Mutating a minibinder against a Sulfodiicoccus acidiphilus protein

The target is the calcium binding protein SSO6904 domain-containing protein from Sulfodiicoccus acidiphilus.

Target sequence: MMEDPDFKELRKFKGKVDVKGVESILQEVVSEIEMGSSVTNALIYVYSLHYSEVRSYRELFNVITKLMEKFAGKLGADNVANLIRDSLK

Starting binder sequence: SEDEDEEEVERLIEEAEEEFDRVANTSGGSREARRWAAEFVERLTALNDKNTISKDTRMRMFQVIMKIIRFILS

The two are predicted to dock like this:
Amino acid sequence: MMEDPDFKELRKFKGKVDVKGVESILQEVVSEIEMGSSVTNALIYVYSLHYSEVRSYRELFNVITKLMEKFAGKLGADNVANLIRDSLK
Amino acid sequence: SEDEDEEEVERLIEEAEEEFDRVANTSGGSREARRWAAEFVERLTALNDKNTISKDTRMRMFQVIMKIIRFILS
């Protein structure tokens, strides 16, 4: 299945951001990948646990999902997880 | 060739960083910065479709993208 990213939604993102909450969700996704989950399965699982917050920042998490899936297709899930963990430090 | 594709990605990364610094230093405001950020994230992500780009270069591309996204969140 091929999806075109629509990064224009980033232009509209102006609300107050719970940055620590967003980062915590991303750290949980990384942990699931480190335990052997695919990027897609990790995202589905963690987003279901934090549904209310993910919906509050839907445009951001849609972009993050597309980025992770596209780069994992070339780099592998573990490299993407490492890069996200490094970016959050 | 692989060398030519690598140079193309490097030029785009440099362009993105220069334009981002220029927008950040102008009084044009955050709307212009978010527009440039979204555009460069899209362009870098599109280049990831090339098969000739090395793993190390893809990792650098992703790092630049994450830097841009974190800037938007700040």
């Amino acid at each position: 299945m091929m999806e075109d990213p629509d990064f224009k939604e980033l232009r509209k993102f102006k609300g107050k951001v719970d940055v620590k909450g967003v980062e915590s969700i991303l750290q949980e996704v990384v942990s699931e990948i480190e335990m052997g989950s695919s990027v897609t399965n990790a995202l589905i699982y963690v987003y279901s646990l934090h549904y209310s917050e993910v919906r509050s920042y839907r445009e951001l998490f849609n972009v993050i999902t597309k980025l992770m899936e596209k780069f994992a297709g070339k780099l592998g899930a573990d490299n993407v997880a490492n890069l996200i963990r490094d970016s959050l430090k | 060739s692989e060398d030519e594709d690598e140079e193309e990605v490097e030029r785009l990364i440099e362009e993105a960083e220069e334009e981002f610094d220029r927008v950040a230093n102008t009084s044009g405001g955050s709307r212009e910065a978010r527009r440039w950020a979204a555009e460069f994230v899209e362009r870098l992500t599109a280049l990831n479709d090339k098969n000739t780009i090395s793993k190390d270069t893809r990792m650098r591309m992703f790092q630049v993208i994450m830097k841009i996204i974190r800037f938007i969140l700040s």

All structures and outcomes described here are predictions from a structural model, and none has been verified by experiment.

The first trial puts threonine in place of the binder's Ile65, in helix 3. The predicted effect is negative relative to the parent, the best design so far, which remains the starting sequence. Isoleucine lies against target Leu67 and Phe71, whereas threonine reaches only Leu67. A smaller, more polar side chain probably covers this hydrophobic surface less well.

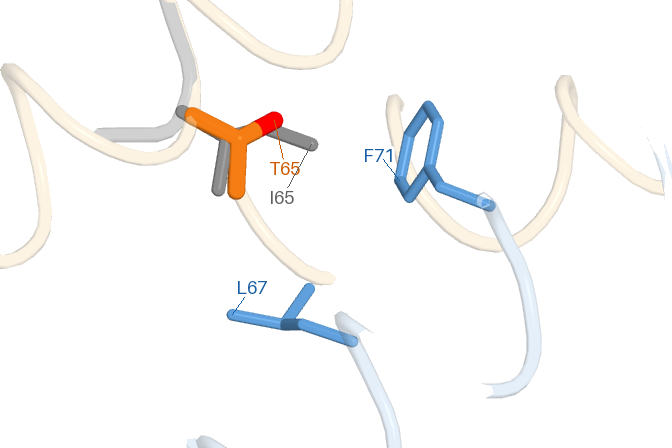
Threonine (orange) in place of Ile65 (gray), with target Leu67 and Phe71 (blue). In every panel, a dashed line is a polar contact in that particular model; the text goes by what most predictions agree on, which may be fewer bonds.

Trial 2 makes three mutations in helix 2: leucine in place of Arg34, lysine in place of Glu42 and phenylalanine in place of Asn48. Their predicted effect is negative. Arg34 and Asn48 hydrogen bond to the target backbone at Arg11 and Lys70, respectively, and their replacements offer only nonpolar contact. Position 42 also leaves target Phe7 for Met2, and the whole binder shifts, so no single cause stands out.

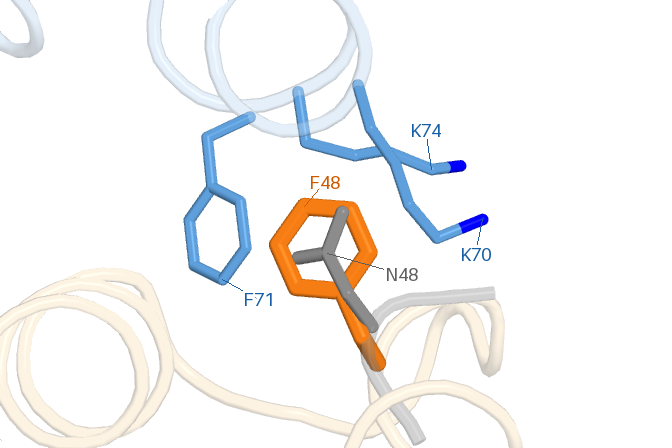
Phenylalanine in place of Asn48, with target Lys70, Phe71 and Lys74.

In trial 3, leucine in place of Arg58, in helix 3, has a strongly negative predicted effect. Leucine keeps the contacts with target Lys74 and Leu75 and removes a positive charge near that lysine, which might seem helpful. However, binder Asn48 and Asn51 lose their hydrogen bonds to target Lys70 and Lys74, and Lys74 bonds to the binder backbone instead. Arginine may support the original polar arrangement.

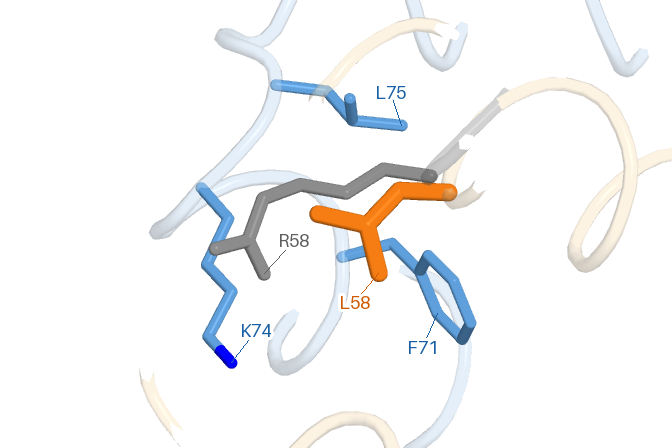
Leucine in place of Arg58, with target Phe71, Lys74 and Leu75.

Trial 4 combines tyrosine in place of Arg31, aspartate in place of Ala38 and threonine in place of Ile65. The prediction is negative. In helix 2, Asp38 gains a salt bridge to target Arg11, and Tyr31 removes a like charge near target Lys14. Thr65 again loses target Phe71, and its behavior alone suggests that it contributes to the decline.

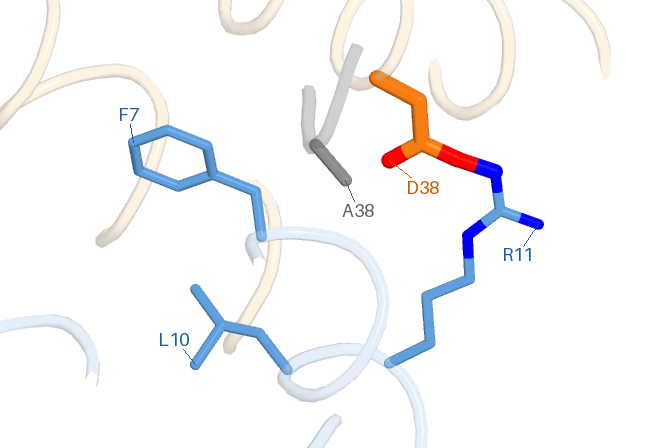
Aspartate in place of Ala38, with target Phe7, Leu10 and Arg11.

Trial 5 introduces valine in place of Asn48, valine in place of Lys55 and aspartate in place of Met59. Here the predicted effect is strongly negative. The binder can no longer be placed reliably, so its new contacts are unknown. In the parent, Met59 rests on target Leu75 and Leu83, where burying a charge could be costly. Valine also cannot reproduce the side-chain hydrogen bond of binder Asn48.

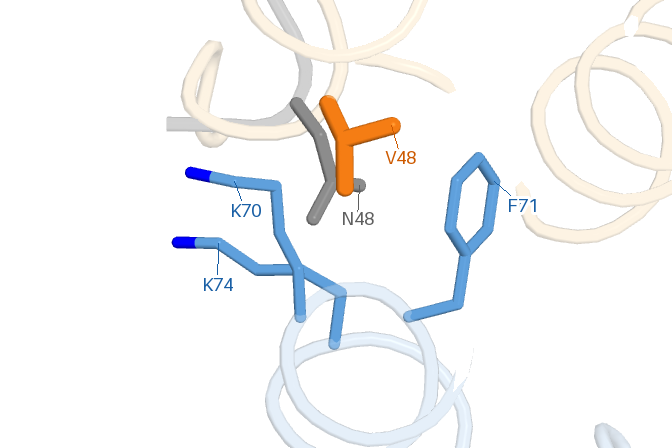
Valine in place of Asn48, with target Lys70, Phe71 and Lys74.

With glutamate in place of Arg34, tryptophan in place of Asn48 and glutamine in place of Met61, trial 6 gives a negative predicted effect. Glu34 forms a salt bridge with target Lys14, and Gln61 keeps contact with target Phe71. Trp48 lies along target Lys70 and Lys74 but gives up both the backbone hydrogen bond and Phe71. Better charge pairing apparently cannot offset the combined losses.

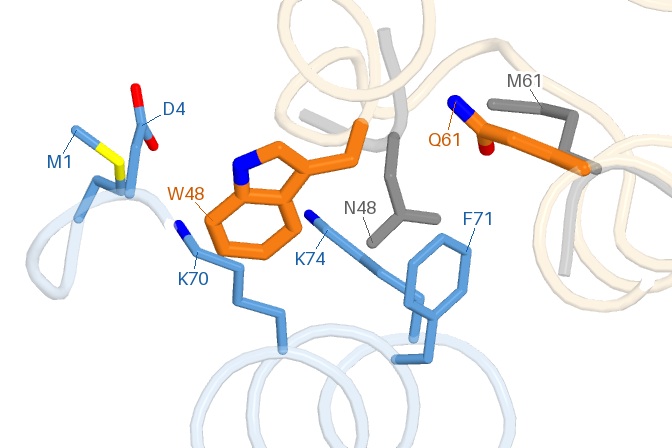
Tryptophan in place of Asn48 and glutamine in place of Met61, with target Lys70, Phe71 and Lys74.

Trial 7 puts methionine in place of Arg34, tyrosine in place of Arg70 and tryptophan in place of Leu73. The effect is predicted to be negative. Near the end of helix 3, Tyr70 forfeits a salt bridge to target Glu23 and a hydrogen bond to the backbone of target Ser87. Trp73 reaches target Val22 and Ile64 but leaves Phe13, while Met34 loses the bond to target Arg11. The lost polar interactions may outweigh the added bulk.

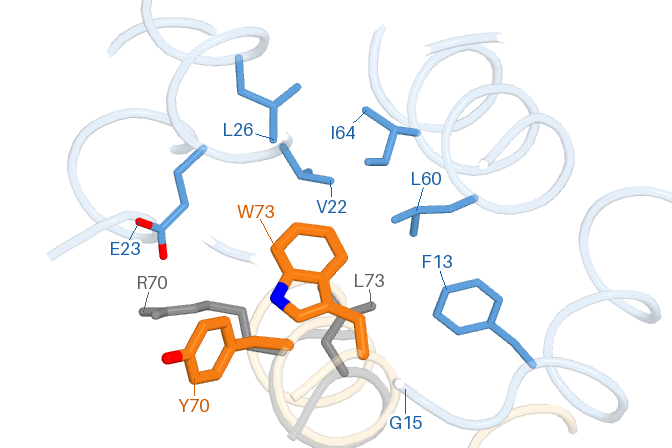
Tryptophan in place of Leu73 and tyrosine in place of Arg70, with target Phe13, Val22, Glu23, Leu60 and Ile64.

Trial 8 has valine in place of Glu42, leucine in place of Met61 and isoleucine in place of Phe62, for a negative predicted effect. Val42 still meets target Phe7, but Leu61 loses target Phe71. The ring of Phe62 spans target Leu67, Phe71, Val80, Leu83 and Ile84; isoleucine picks up Leu75 but drops Leu67, Val80 and Ile84. Shape and reach seem to matter here as well as hydrophobicity.

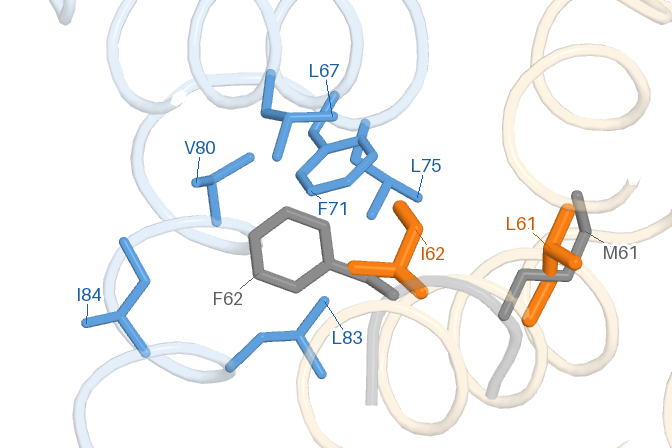
Isoleucine in place of Phe62 and leucine in place of Met61, with target Leu67, Phe71, Val80, Leu83 and Ile84.

Trial 9 puts alanine in place of Val41, in helix 2. The predicted effect is positive, and this design becomes the parent. Alanine keeps target Phe7 and loses Leu67, while binder Thr45 loses both. In exchange, binder Ala38 settles against target Phe7 and Lys8, and binder Arg34 against target Arg11. The smaller side chain may let this stretch of helix sit closer.

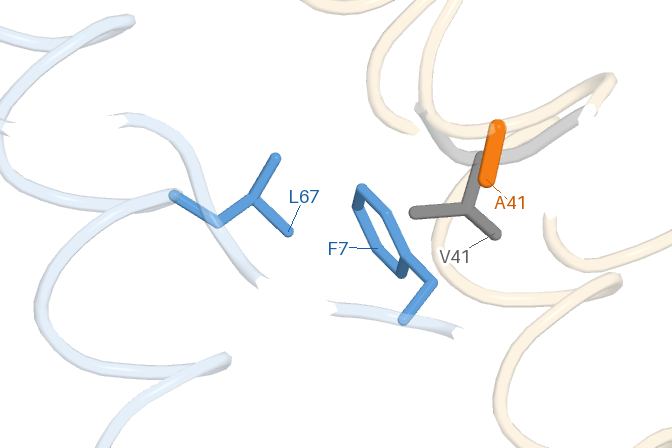
Alanine in place of Val41, with target Phe7 and Leu67.

Trial 10 brings tyrosine in place of Ala38, phenylalanine in place of Thr45 and methionine in place of Arg58. Together they have a strongly negative predicted effect. Each adds a target contact: Arg11 for Tyr38, Asp4 and Leu67 for Phe45, and Phe71 for Met58. Yet the original hydrogen bonds of binder Asn48 and Asn51 disappear as in trial 3, making the loss of Arg58 a plausible contributor.

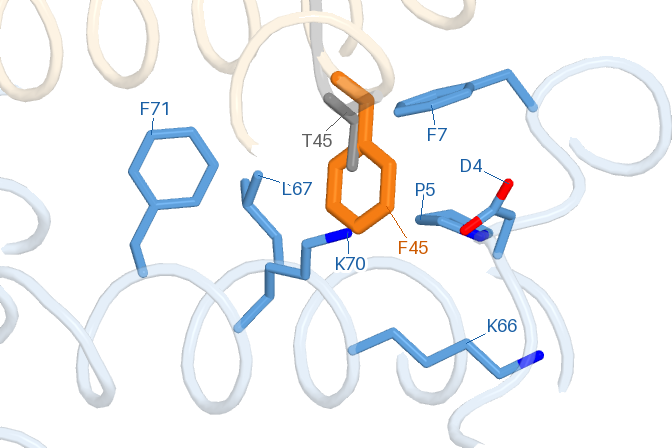
Phenylalanine in place of Thr45, with target Asp4, Pro5, Leu67 and Lys70.

For glutamine in place of Glu42, trial 11, the predicted effect is neutral, and the parent stays. Glutamine gives up a salt bridge to target Lys8, but removes a like charge near target Asp6 and bonds to the target backbone at Pro5. With target Phe7 still in contact, these changes may cancel.

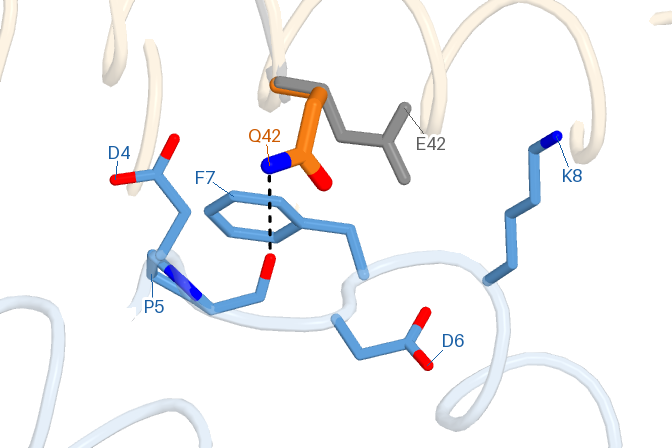
Glutamine in place of Glu42, with target Pro5, Asp6, Phe7 and Lys8.

Trial 12, leucine in place of Lys55 in helix 3, is predicted to be neutral and is not kept. Both side chains touch target Leu75, so the hydrocarbon portion of lysine probably supplies what leucine offers.

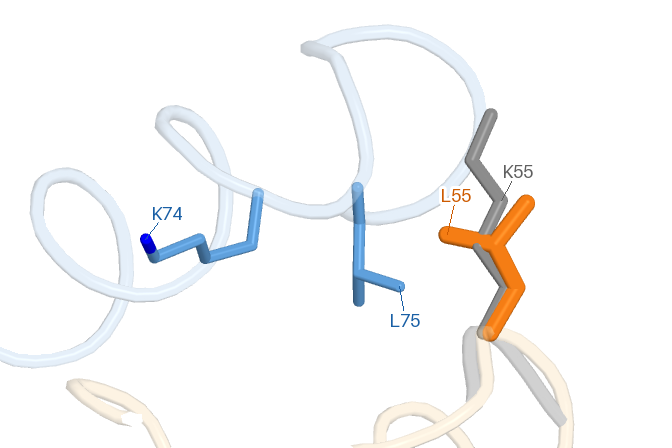
Leucine in place of Lys55, with target Lys74 and Leu75.

Trial 13 puts leucine in place of Arg34, glutamate in place of Ala38 and glutamate in place of Phe40. The predicted effect is positive, and all three join Ala41 in the new parent. Glu38 retains target Phe7 and Lys8 and adds a salt bridge to target Arg11. Leu34 touches target Lys14 without bringing a like charge, while Glu40 makes no lasting target contact. A more acidic helix plausibly suits this basic patch, although no mutation is isolated.

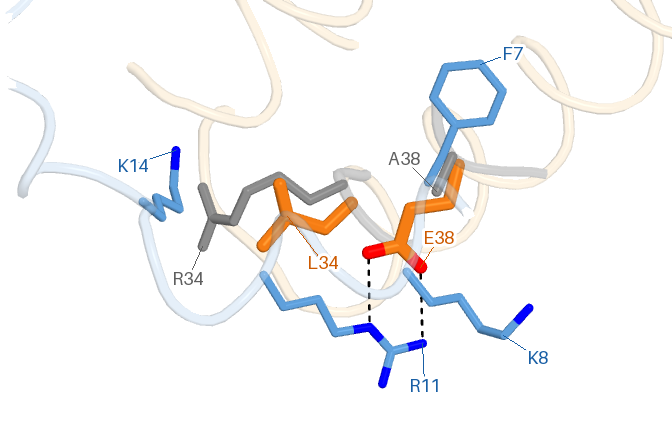
Glutamate in place of Ala38 and leucine in place of Arg34, with target Phe7, Lys8, Arg11 and Lys14.

Trial 14 repeats leucine in place of Lys55 on the new parent. Again the predicted effect is neutral, and lysine stays. Either residue simply rests against target Leu75.

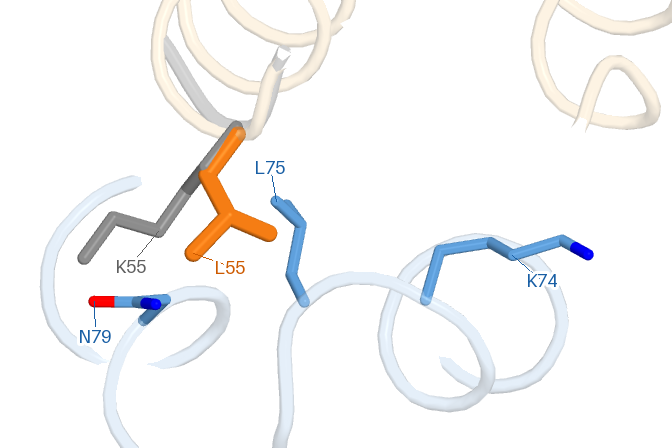
Leucine in place of Lys55, with target Lys74, Leu75 and Asn79.

Trial 15 combines proline in place of Arg31, lysine in place of Glu42 and phenylalanine in place of Asn48. A strongly negative effect is predicted. Lys42 loses the salt bridge to target Lys8, and Phe48 trades a hydrogen bond for wider nonpolar contact. Binder Met61, Phe62 and Met66 lose target Phe71, Leu67 and Ile84, respectively. Pro31 has no stable target contact but, lacking a backbone NH, might disturb helix 2.

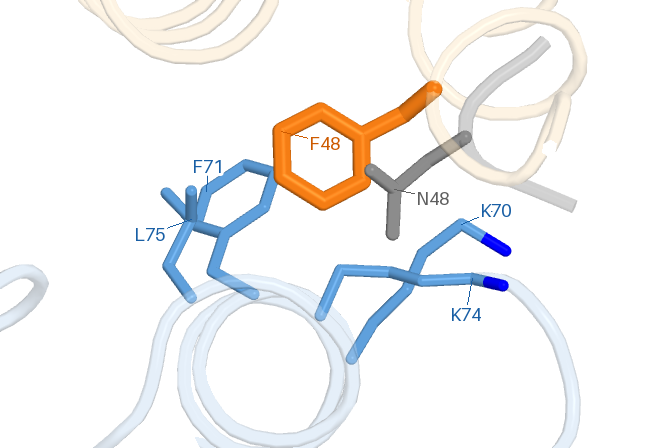
Phenylalanine in place of Asn48, with target Lys70, Phe71, Lys74 and Leu75.

In trial 16, aspartate in place of Arg35, phenylalanine in place of Asn48 and asparagine in place of Arg58 have a negative predicted effect. Asp35 gains a salt bridge to target Arg11. Against that, the side-chain hydrogen bonds from binder positions 48 and 51 are lost, and binder Lys55 and Met59 leave target Leu75. The new salt bridge seems insufficient to compensate.

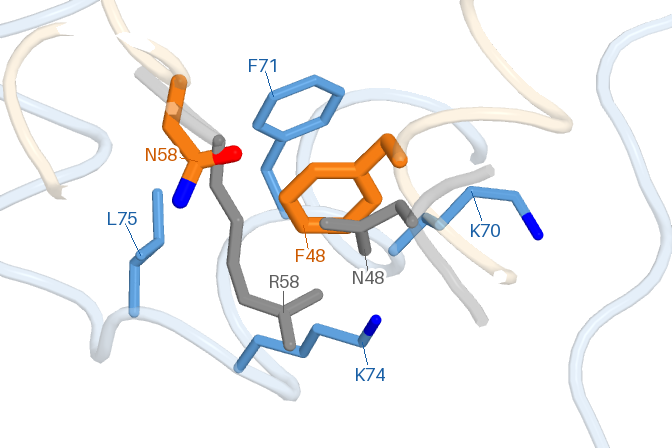
Phenylalanine in place of Asn48 and asparagine in place of Arg58, with target Lys70, Phe71, Lys74 and Leu75.

Trial 17 tests lysine in place of Glu42 alone. The predicted effect is neutral, so the parent stands. Lysine only grazes target Phe7 and loses both the attraction to target Lys8 and the repulsion from target Asp6. This tolerance suggests that the declines in trials 2 and 15 owe more to the accompanying mutations.

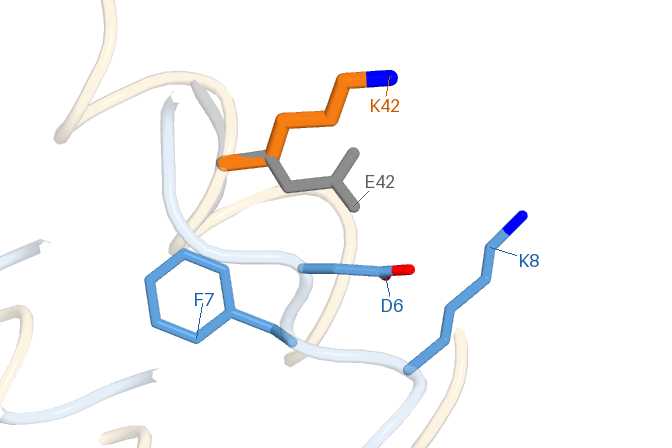
Lysine in place of Glu42, with target Asp6, Phe7 and Lys8.

The best design is therefore that of trial 13, carrying Leu34, Glu38, Glu40 and Ala41. Relative to the start, the predicted effect is strongly positive, and the interface is modelled with confidence.

Final binder sequence: SEDEDEEEVERLIEEAEEEFDRVANTSGGSREALRWAEEEAERLTALNDKNTISKDTRMRMFQVIMKIIRFILS

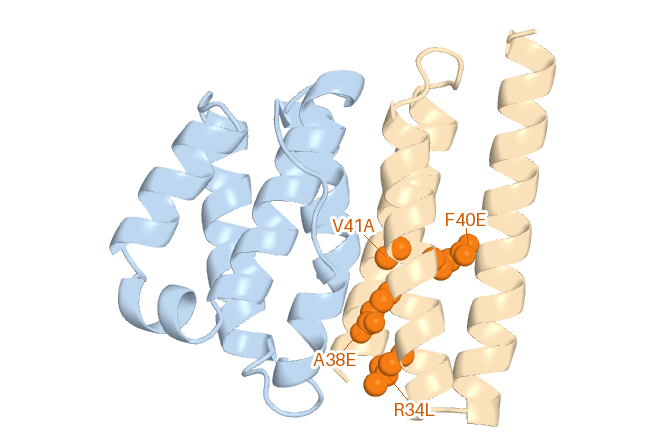
The final complex, with the target pale blue, the binder pale orange and the side chains that differ from the start as orange spheres.

The predictions favor a binder whose helix 3 covers the target's hydrophobic surface around Leu67, Phe71 and Leu83 with large nonpolar side chains: Met59, Met61, an aromatic Phe62 and Ile65. Farther along, they favor keeping binder Arg70 and Leu73. On helix 2, they prefer a small residue at 41 and, as a set, leucine at 34 with glutamates at 38 and 40, the first two facing target Lys14 and Arg11. Binder positions 42 and 55 tolerate the single mutations tried.

Around target Lys70 and Lys74, the predictions favor retaining binder Arg58 and the hydrogen bonds of Asn48 and Asn51, although position 48 is only changed in combinations and 51 is never mutated. They argue against trading those bonds for hydrophobic bulk, and against putting smaller or polar side chains on the nonpolar face of helix 3.